The target is a flavin reductase from Micromonosporaceae.

Target sequence: MTAHVPVRPSWACAACAEDWPCDVRRAELAAEPRTSVMVFLAGHFGEAVGDLPAVPVGELYRRFLGGSSTAPARDNAKPWRRR

Starting antibody Fv, with heavy (HC) and light (LC) chains each numbered sequentially: VH: EVQLVESGGGLIQPGGSLRLSCAASGLIVSINPMSWVRQAPGKGLEWVSVIVQDGSAAYADSVKGRFTISRDNSKNTLYLQMNSLRAEDTAVYYCARSTSGRYSWGQGTLVTVSS VL: DIQMTQSPSSLSASVGDRVTITCQASQDIITALNWYQQKPGKAPKLLIYDATSLETGVPSRFSGSGSGTDFTFTISSLQPEDIATYYCQQSYELPKTFGQGTRLEIK

Predicted complex (target, then binder):
Amino acid sequence: MTAHVPVRPSWACAACAEDWPCDVRRAELAAEPRTSVMVFLAGHFGEAVGDLPAVPVGELYRRFLGGSSTAPARDNAKPWRRR
Amino acid sequence: EVQLVESGGGLIQPGGSLRLSCAASGLIVSINPMSWVRQAPGKGLEWVSVIVQDGSAAYADSVKGRFTISRDNSKNTLYLQMNSLRAEDTAVYYCARSTSGRYSWGQGTLVTVSS
Amino acid sequence: DIQMTQSPSSLSASVGDRVTITCQASQDIITALNWYQQKPGKAPKLLIYDATSLETGVPSRFSGSGSGTDFTFTISSLQPEDIATYYCQQSYELPKTFGQGTRLEIK
């Protein structure tokens, strides 16, 4: 099985081709301390901003940090607006 | 609102070629994972191909070497070039935007490969 | 490749019945599973994502459960407009794969 890691510079997931972090990766990270996950994703957000100049920074922020402020976001009753 | 409109389907003989187009509005094709998924008449759904932001692509084994996914960012349009067509390629072809593994679909365009 | 096996292939039920459709993955996909509804001549429509989450605008009579390899889709009280074919789809890895479909009819 291929690991759910980002392929740079696209930031597509190597396993599923979804925008990384993909939902599988988020589920894996849900077992880790919330603060550690936030630091990890913030570092990758910085890398993604450099790699993806065509993507608005606000969209990248929401992708890496906006929908996962409390893990796991999938259990939360608040709907994430996808657009 | 997001809209995906496929075109270019039709009747073609085996061995022929056809290019499908998918015009997108309400999303930017160049920054989203974009896919083709097909459905043979009366049958289930089969993923065909995906293109990601850097232009990298992946293909189902059944079409690899014969089909090419591409896009024109200035027209916000996704394409599927289909060469060496076979009867088993007969299907409705859907353009789809992938969001976290789930598809938002266009209406589809029918490709019939028959003598 | 991850194979998705859907049961039953078809079923008939009466309005008001509880309907259950199952989907089995050939390997652990955690919760990376979606359910679609497809009416004749139309594109599939997403109903349930991530195994259990209801898509916006989808009636609450639809639900999903399961994780790992065994997943269930339920319509709590069947309505006439629910005549369709239903598909599960794994989103764990490429190639993304679908169950063979369950054709639902009203008696």

Every structure and outcome here is a computed prediction, and none has been confirmed by experiment.

We begin with four substitutions together: HC Pro33 to Ile, HC Val52 to Lys, HC Gly101 to Tyr and LC Lys96 to Phe. The predicted loss is large, and the variant cannot be placed reliably on the target. Originally, HC Pro33 and Val52 rest against the target's Asp19 and Ala12, while the HC Gly101 backbone hydrogen-bonds to its Glu18. LC Lys96 forms a salt bridge with that glutamate and also holds the target's Cys16. Phenylalanine cannot pair with a charge, but we cannot separate that effect from the others.

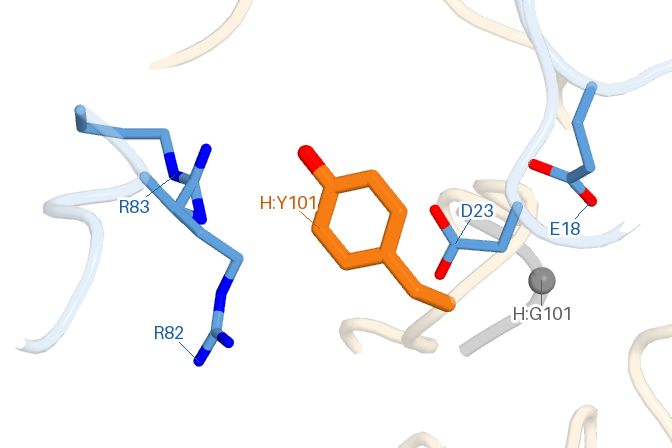
HC Gly101 to Tyr, laid onto the earlier pose near target Glu18, Asp23, Arg82 and Arg83, with the old side chain gray, the new one orange and target residues blue. Here and below, any dashes link polar atoms that lie close in one sampled model; the text follows the consensus of the predictions, so the two can differ.

Changing LC Leu94 to Tyr greatly reduces predicted binding, so the starting design remains the running best. The leucine lies against the target's Cys16 and Ala17 and makes a backbone-to-backbone hydrogen bond with its Ala15. Tyrosine yields no dependable pose; perhaps its ring is too bulky where the backbones come so close.

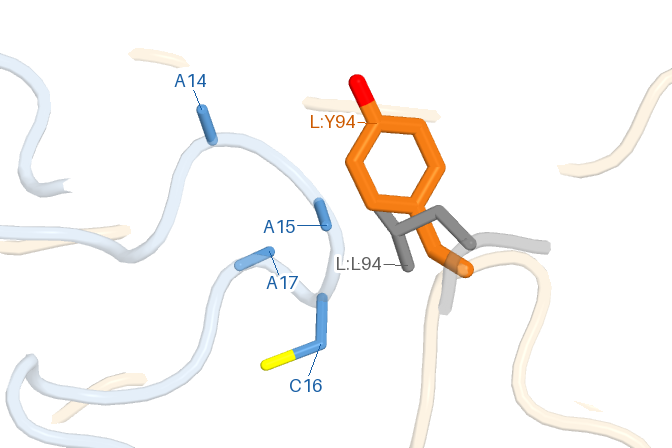
LC Leu94 to Tyr, with target Ala14, Ala15, Cys16 and Ala17.

Next is HC Asp54 to Gln, in CDR-H2. Predicted binding is improved, and this becomes the running best. Aspartate contacts only the target's Ser10. In a shifted pose, glutamine keeps that contact, adds Pro9 and hydrogen-bonds to the backbone of the target's Asp51. A longer, neutral side chain that can donate a hydrogen bond plausibly suits this spot better than a short acid.

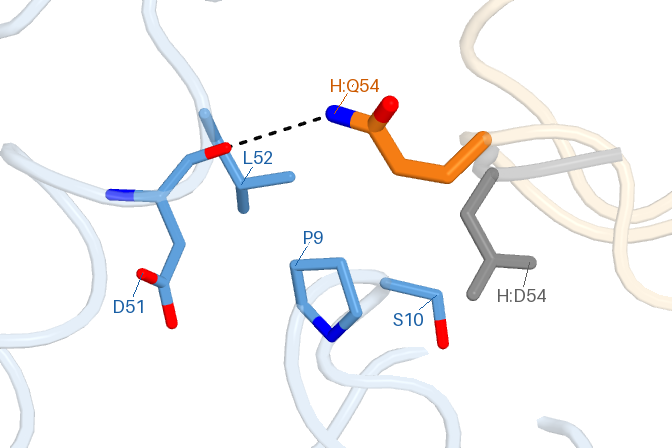
HC Asp54 to Gln, with target Pro9, Ser10, Asp51 and Leu52.

In CDR-H3, HC Thr99 to Gly is predicted to impair binding. Threonine only grazes the target's Glu18, whereas glycine makes a backbone hydrogen bond with its Asp19. But the pose moves: HC Ser98 and Ser100 lose their bonds to Glu18, and HC Gln54 loses its bond to the target's Asp51. The threonine may help shape the loop, so we keep it.

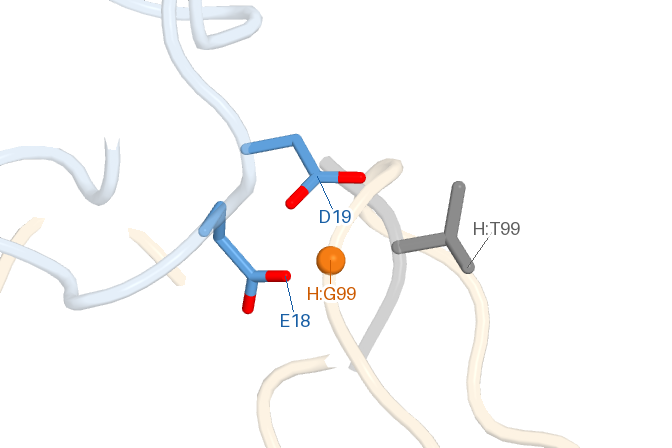
HC Thr99 to Gly, with the old binder laid onto the new pose beside target Glu18 and Asp19.

With LC Tyr49 to Ala, in the framework, predicted binding is essentially unchanged. Although the pose shifts, neither residue has a lasting contact with the target, so the ring seems to contribute little. The running best keeps its tyrosine.

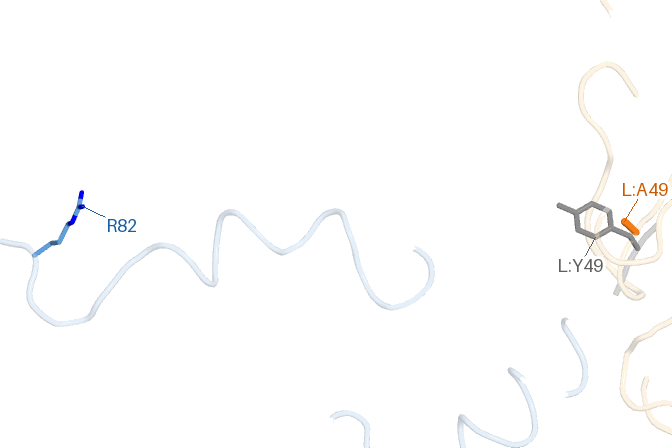
LC Tyr49 to Ala, with target Arg82.

Back in CDR-H3, HC Ser100 to Gln brings a predicted gain and is carried forward. Serine offers just a backbone hydrogen bond to the target's Glu18. As the pose adjusts, glutamine preserves this bond, lies against the target's Cys22 and Asp23, and hydrogen-bonds to the backbone at Asp19 and Asp23. Its amide can both donate and accept hydrogen bonds, and it apparently reaches partners that serine cannot.

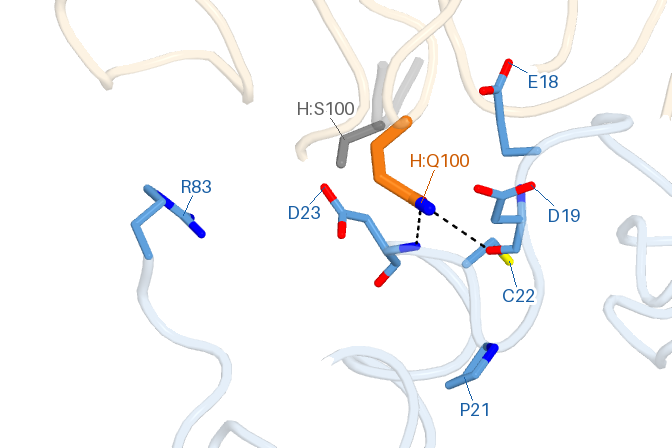
HC Ser100 to Gln, with target Glu18, Asp19, Pro21, Cys22, Asp23 and Arg83.

Now we combine HC Gly26 to Gln, HC Ile28 to Thr, HC Pro33 to Asn and LC Ile30 to Leu. The set is predicted to be advantageous, and all four enter the running best. HC positions 26 and 28, previously without steady contacts, now hydrogen-bond to the target's backbone at Asn76 and Ala77, respectively. HC Asn33 hydrogen-bonds to the target's Asp19, which proline merely leaned on. LC Leu30 only brushes the target's Val24, where isoleucine sat more snugly.

The new pose also lets HC Ile31 and Asn32 bond to the target's Arg74, and HC Arg102 to its Ala71, while HC Gln54 gives up Pro9 and Asp51. Engaging the target's C-terminal stretch may explain the gain, though no single substitution can be credited.

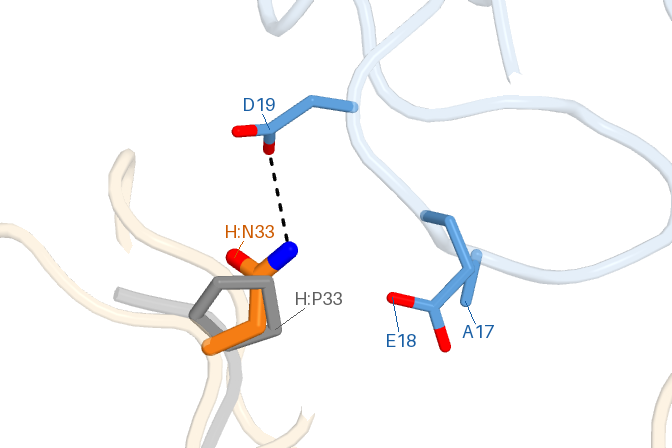
HC Pro33 to Asn, with the old binder laid onto the new pose beside target Ala17, Glu18 and Asp19.

Another variant carries HC Asn32 to Glu, Asn33 to Tyr, Arg97 to Lys and Gln100 to Lys. Predicted binding falls sharply. HC Tyr33 still bonds to the target's Asp19 and spreads over Ala12, Ala17 and Glu18. HC Lys100 gains a salt bridge with the target's Asp23 but drops glutamine's bonds to the backbone at Asp19 and Asp23. HC Glu32 loses the hold on the target's Arg74, and HC Lys97 fails to keep arginine's salt bridge with Asp75. The new contacts apparently do not make up for these losses.

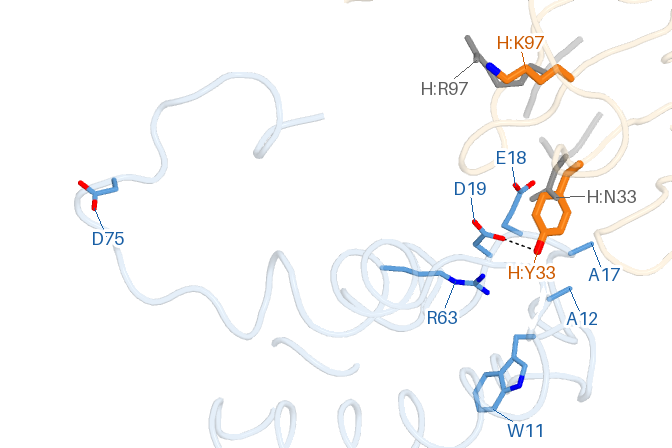
HC Asn33 to Tyr and Arg97 to Lys, with target Trp11, Ala12, Ala17, Glu18, Asp19, Arg63 and Asp75.

In CDR-L3, LC Tyr92 to Ile is predicted to be highly damaging. Both residues sit against the target's Val24, but only tyrosine makes the backbone hydrogen bond to its His4. The antibody also moves, regaining CDR-H2 contacts with the target's Asp51 and Leu52 while losing bonds to Arg74 and the LC Glu93 contact with Ala15. Isoleucine branches close to the backbone and may sit awkwardly in this loop.

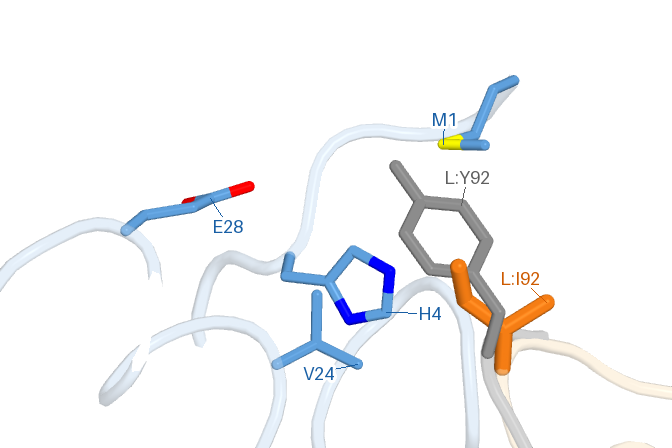
LC Tyr92 to Ile, with target Met1, His4, Val24 and Glu28.

Taken together, HC Gln26 to Gly, Asn33 to Arg, Thr99 to Ile and Gln100 to Ser give a large predicted loss. HC Arg33 forms salt bridges with the target's Glu18 and Asp19. However, HC Gly26 releases the target's Asn76, HC Ile99 lacks threonine's contact with Ala73, and HC Ser100 retains only the bond to Glu18. The shift also breaks bonds to the target's Ala71 and Arg74. Matching charges at one site does not rescue this combination.

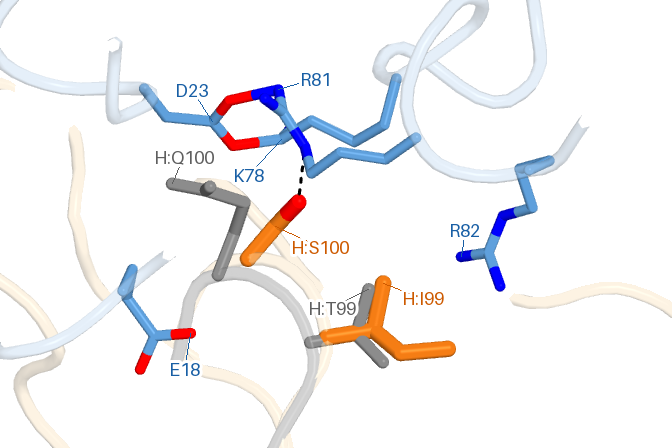
HC Gln100 to Ser and Thr99 to Ile, with the old binder laid onto the new pose beside target Glu18, Asp23, Lys78, Arg81 and Arg82.

LC Glu93 to Tyr is predicted to be tolerated, with no clear gain, so glutamate stays. Both residues contact the target's Ala15, and tyrosine also lies against its Thr2 and hydrogen-bonds to the backbone there. Chain ends are often mobile, which could be why this extra contact counts for little.

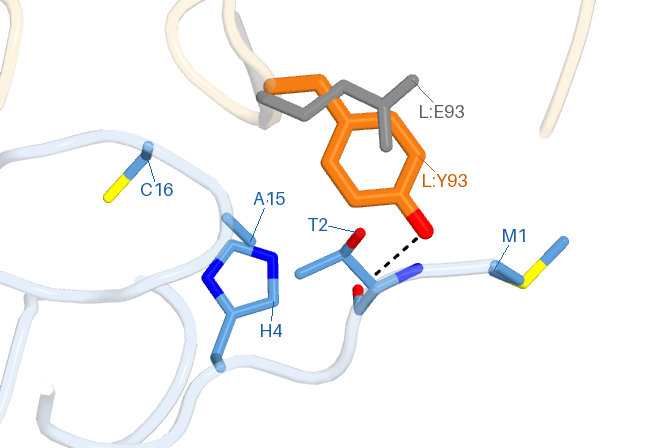
LC Glu93 to Tyr, with target Met1, Thr2, His4, Ala15 and Cys16.

We then take HC Ile31 to Tyr, HC Arg102 to Tyr, LC Ser91 to Ala and LC Glu93 to Pro. Predicted binding is greatly reduced, and no trustworthy pose emerges. In the running best, HC Ile31 meets the target's Arg74 and Ala77, and HC Arg102 forms a salt bridge with its Asp23. LC Ser91 skims the target's Cys16 and Val24, and LC Glu93 touches Ala15. Losing the charge or constraining CDR-L3 with proline could each matter.

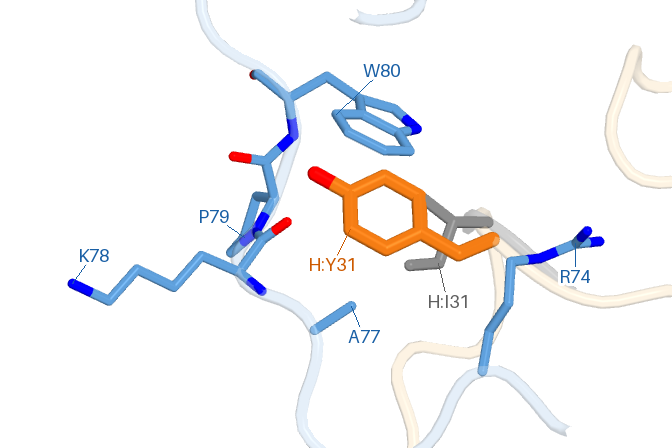
HC Ile31 to Tyr, laid onto the earlier pose near target Arg74, Ala77, Lys78, Pro79 and Trp80.

On its own, HC Arg102 to Leu is predicted to impair binding severely. Arginine pairs with the target's Asp23 and hydrogen-bonds to the backbone of its Ala71; leucine holds on to nothing. The shifted pose picks up the target's Pro9, Ala17 and Leu52 but loses bonds to Arg74 and the bond from HC Ser98 to Glu18. This suggests that the positive charge helps anchor CDR-H3 on an acidic surface.

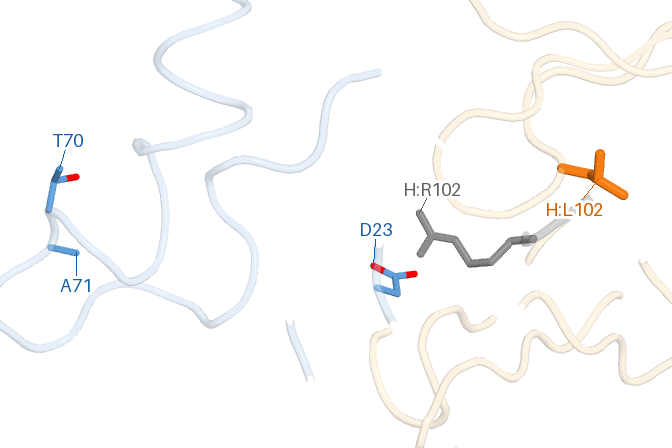
HC Arg102 to Leu, with target Asp23, Thr70 and Ala71.

HC Ile31 to Gly leaves predicted binding about where it was, and isoleucine is retained. The contacts with the target's Arg74 and Ala77 disappear, as do the bonds from HC Asn32 to Arg74 and from HC Arg102 to Ala71. A new hydrogen bond from HC Gln53 to the target's Asp19 may compensate, or those contacts may matter less than they appear to.

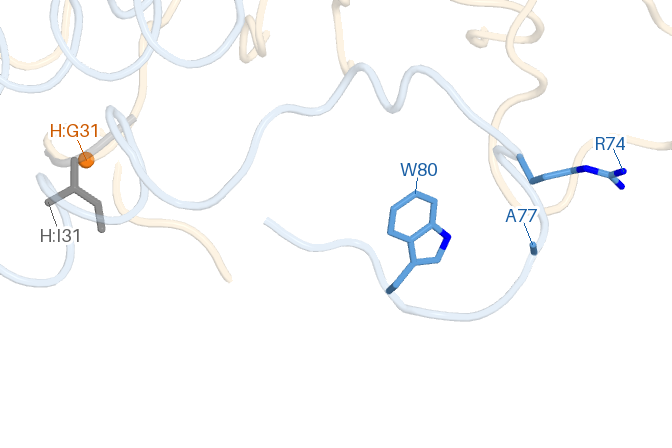
HC Ile31 to Gly, with target Arg74, Ala77 and Trp80.

For LC Leu94 to Ile, the predicted effect is neutral, and the running best stands. Isoleucine reproduces leucine's backbone bond with the target's Ala15 and its fit against Cys16 and Ala17. Set beside the tyrosine result, this suggests room for a medium aliphatic side chain but not a large ring.

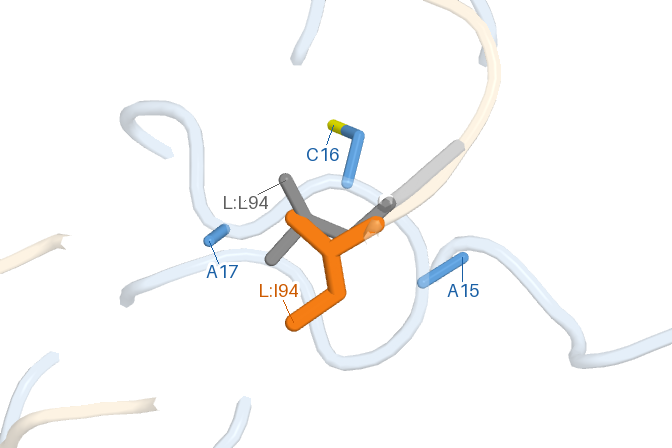
LC Leu94 to Ile, with target Ala15, Cys16 and Ala17.

Combining HC Thr28 to Val, HC Gln53 to Pro, HC Ser98 to Arg and LC Tyr92 to Arg is predicted to be very damaging. HC Val28 lacks threonine's hydroxyl and loses the bond to the target's Ala77, while HC position 53 makes only glancing contact either way. HC Arg98 turns a hydrogen bond with the target's Glu18 into a salt bridge, and LC Arg92 keeps the Val24 contact and adds a bond to His4. The pose shifts and bonds to the target's Arg74 break, but the contacts do not readily explain so large a loss.

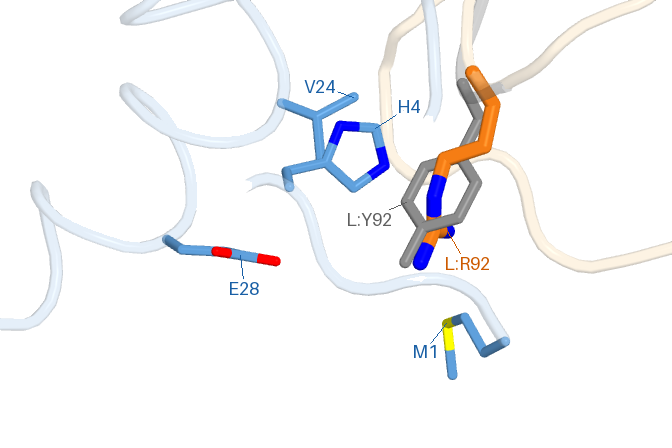
LC Tyr92 to Arg, with target Met1, His4, Val24 and Glu28.

LC Tyr92 to Ala reduces predicted binding, though less than isoleucine does. Alanine keeps the backbone bond to the target's His4 but no longer reaches Val24, and bonds from HC Asn32 and Arg102 to the target's backbone are lost as the pose moves. Since isoleucine keeps Val24 and loses His4, tyrosine's advantage may lie partly in serving both.

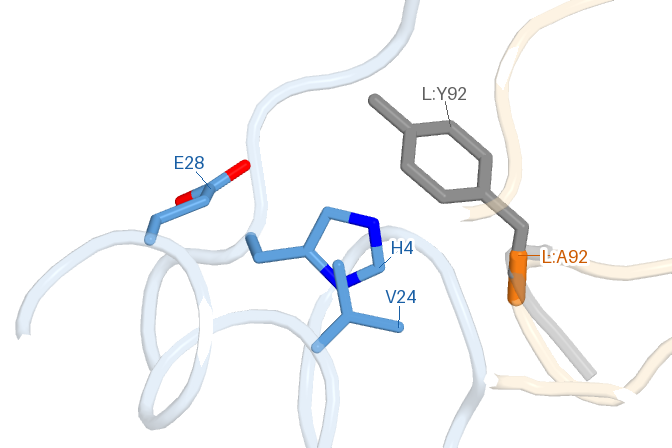
LC Tyr92 to Ala, with target His4, Val24 and Glu28.

The overall best therefore carries HC Gly26 to Gln, Ile28 to Thr, Pro33 to Asn, Asp54 to Gln and Ser100 to Gln, plus LC Ile30 to Leu. Its predicted binding is greatly improved over the start, and its interface is modelled with confidence.

Its sequence is: VH: EVQLVESGGGLIQPGGSLRLSCAASQLTVSINNMSWVRQAPGKGLEWVSVIVQQGSAAYADSVKGRFTISRDNSKNTLYLQMNSLRAEDTAVYYCARSTQGRYSWGQGTLVTVSS VL: DIQMTQSPSSLSASVGDRVTITCQASQDILTALNWYQQKPGKAPKLLIYDATSLETGVPSRFSGSGSGTDFTFTISSLQPEDIATYYCQQSYELPKTFGQGTRLEIK

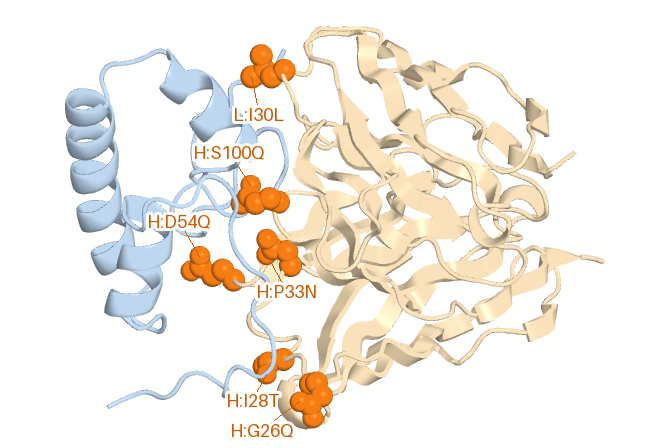
The whole final complex, with the target pale blue, the binder pale orange and side chains that differ from the start as orange spheres.

So what does this target want? The predictions favor hydrogen-bond donors and well-placed positive charges around its acidic Glu18, Asp19 and Asp23. Single substitutions support glutamine at HC 100, arginine at HC 102, and glutamine over aspartate at HC 54. The modelled interface also uses HC Asn33, Ser98, Gly101 and LC Lys96 at the acidic patch, and HC Gln26, Thr28, Asn32 and Arg97 along the target's Arg74 to Ala77, although these are never tested individually.

On the light chain, the predictions favor tyrosine at LC 92, against the target's His4 and Val24, and leucine or isoleucine at LC 94, beside its Ala15 to Ala17. HC 31, LC 49 and LC 93 look more forgiving. They argue against glycine at HC 99, an uncharged hydrophobic residue at HC 102, isoleucine or alanine at LC 92, a bulky ring at LC 94, and adding salt bridges at the expense of the surrounding hydrogen bonds.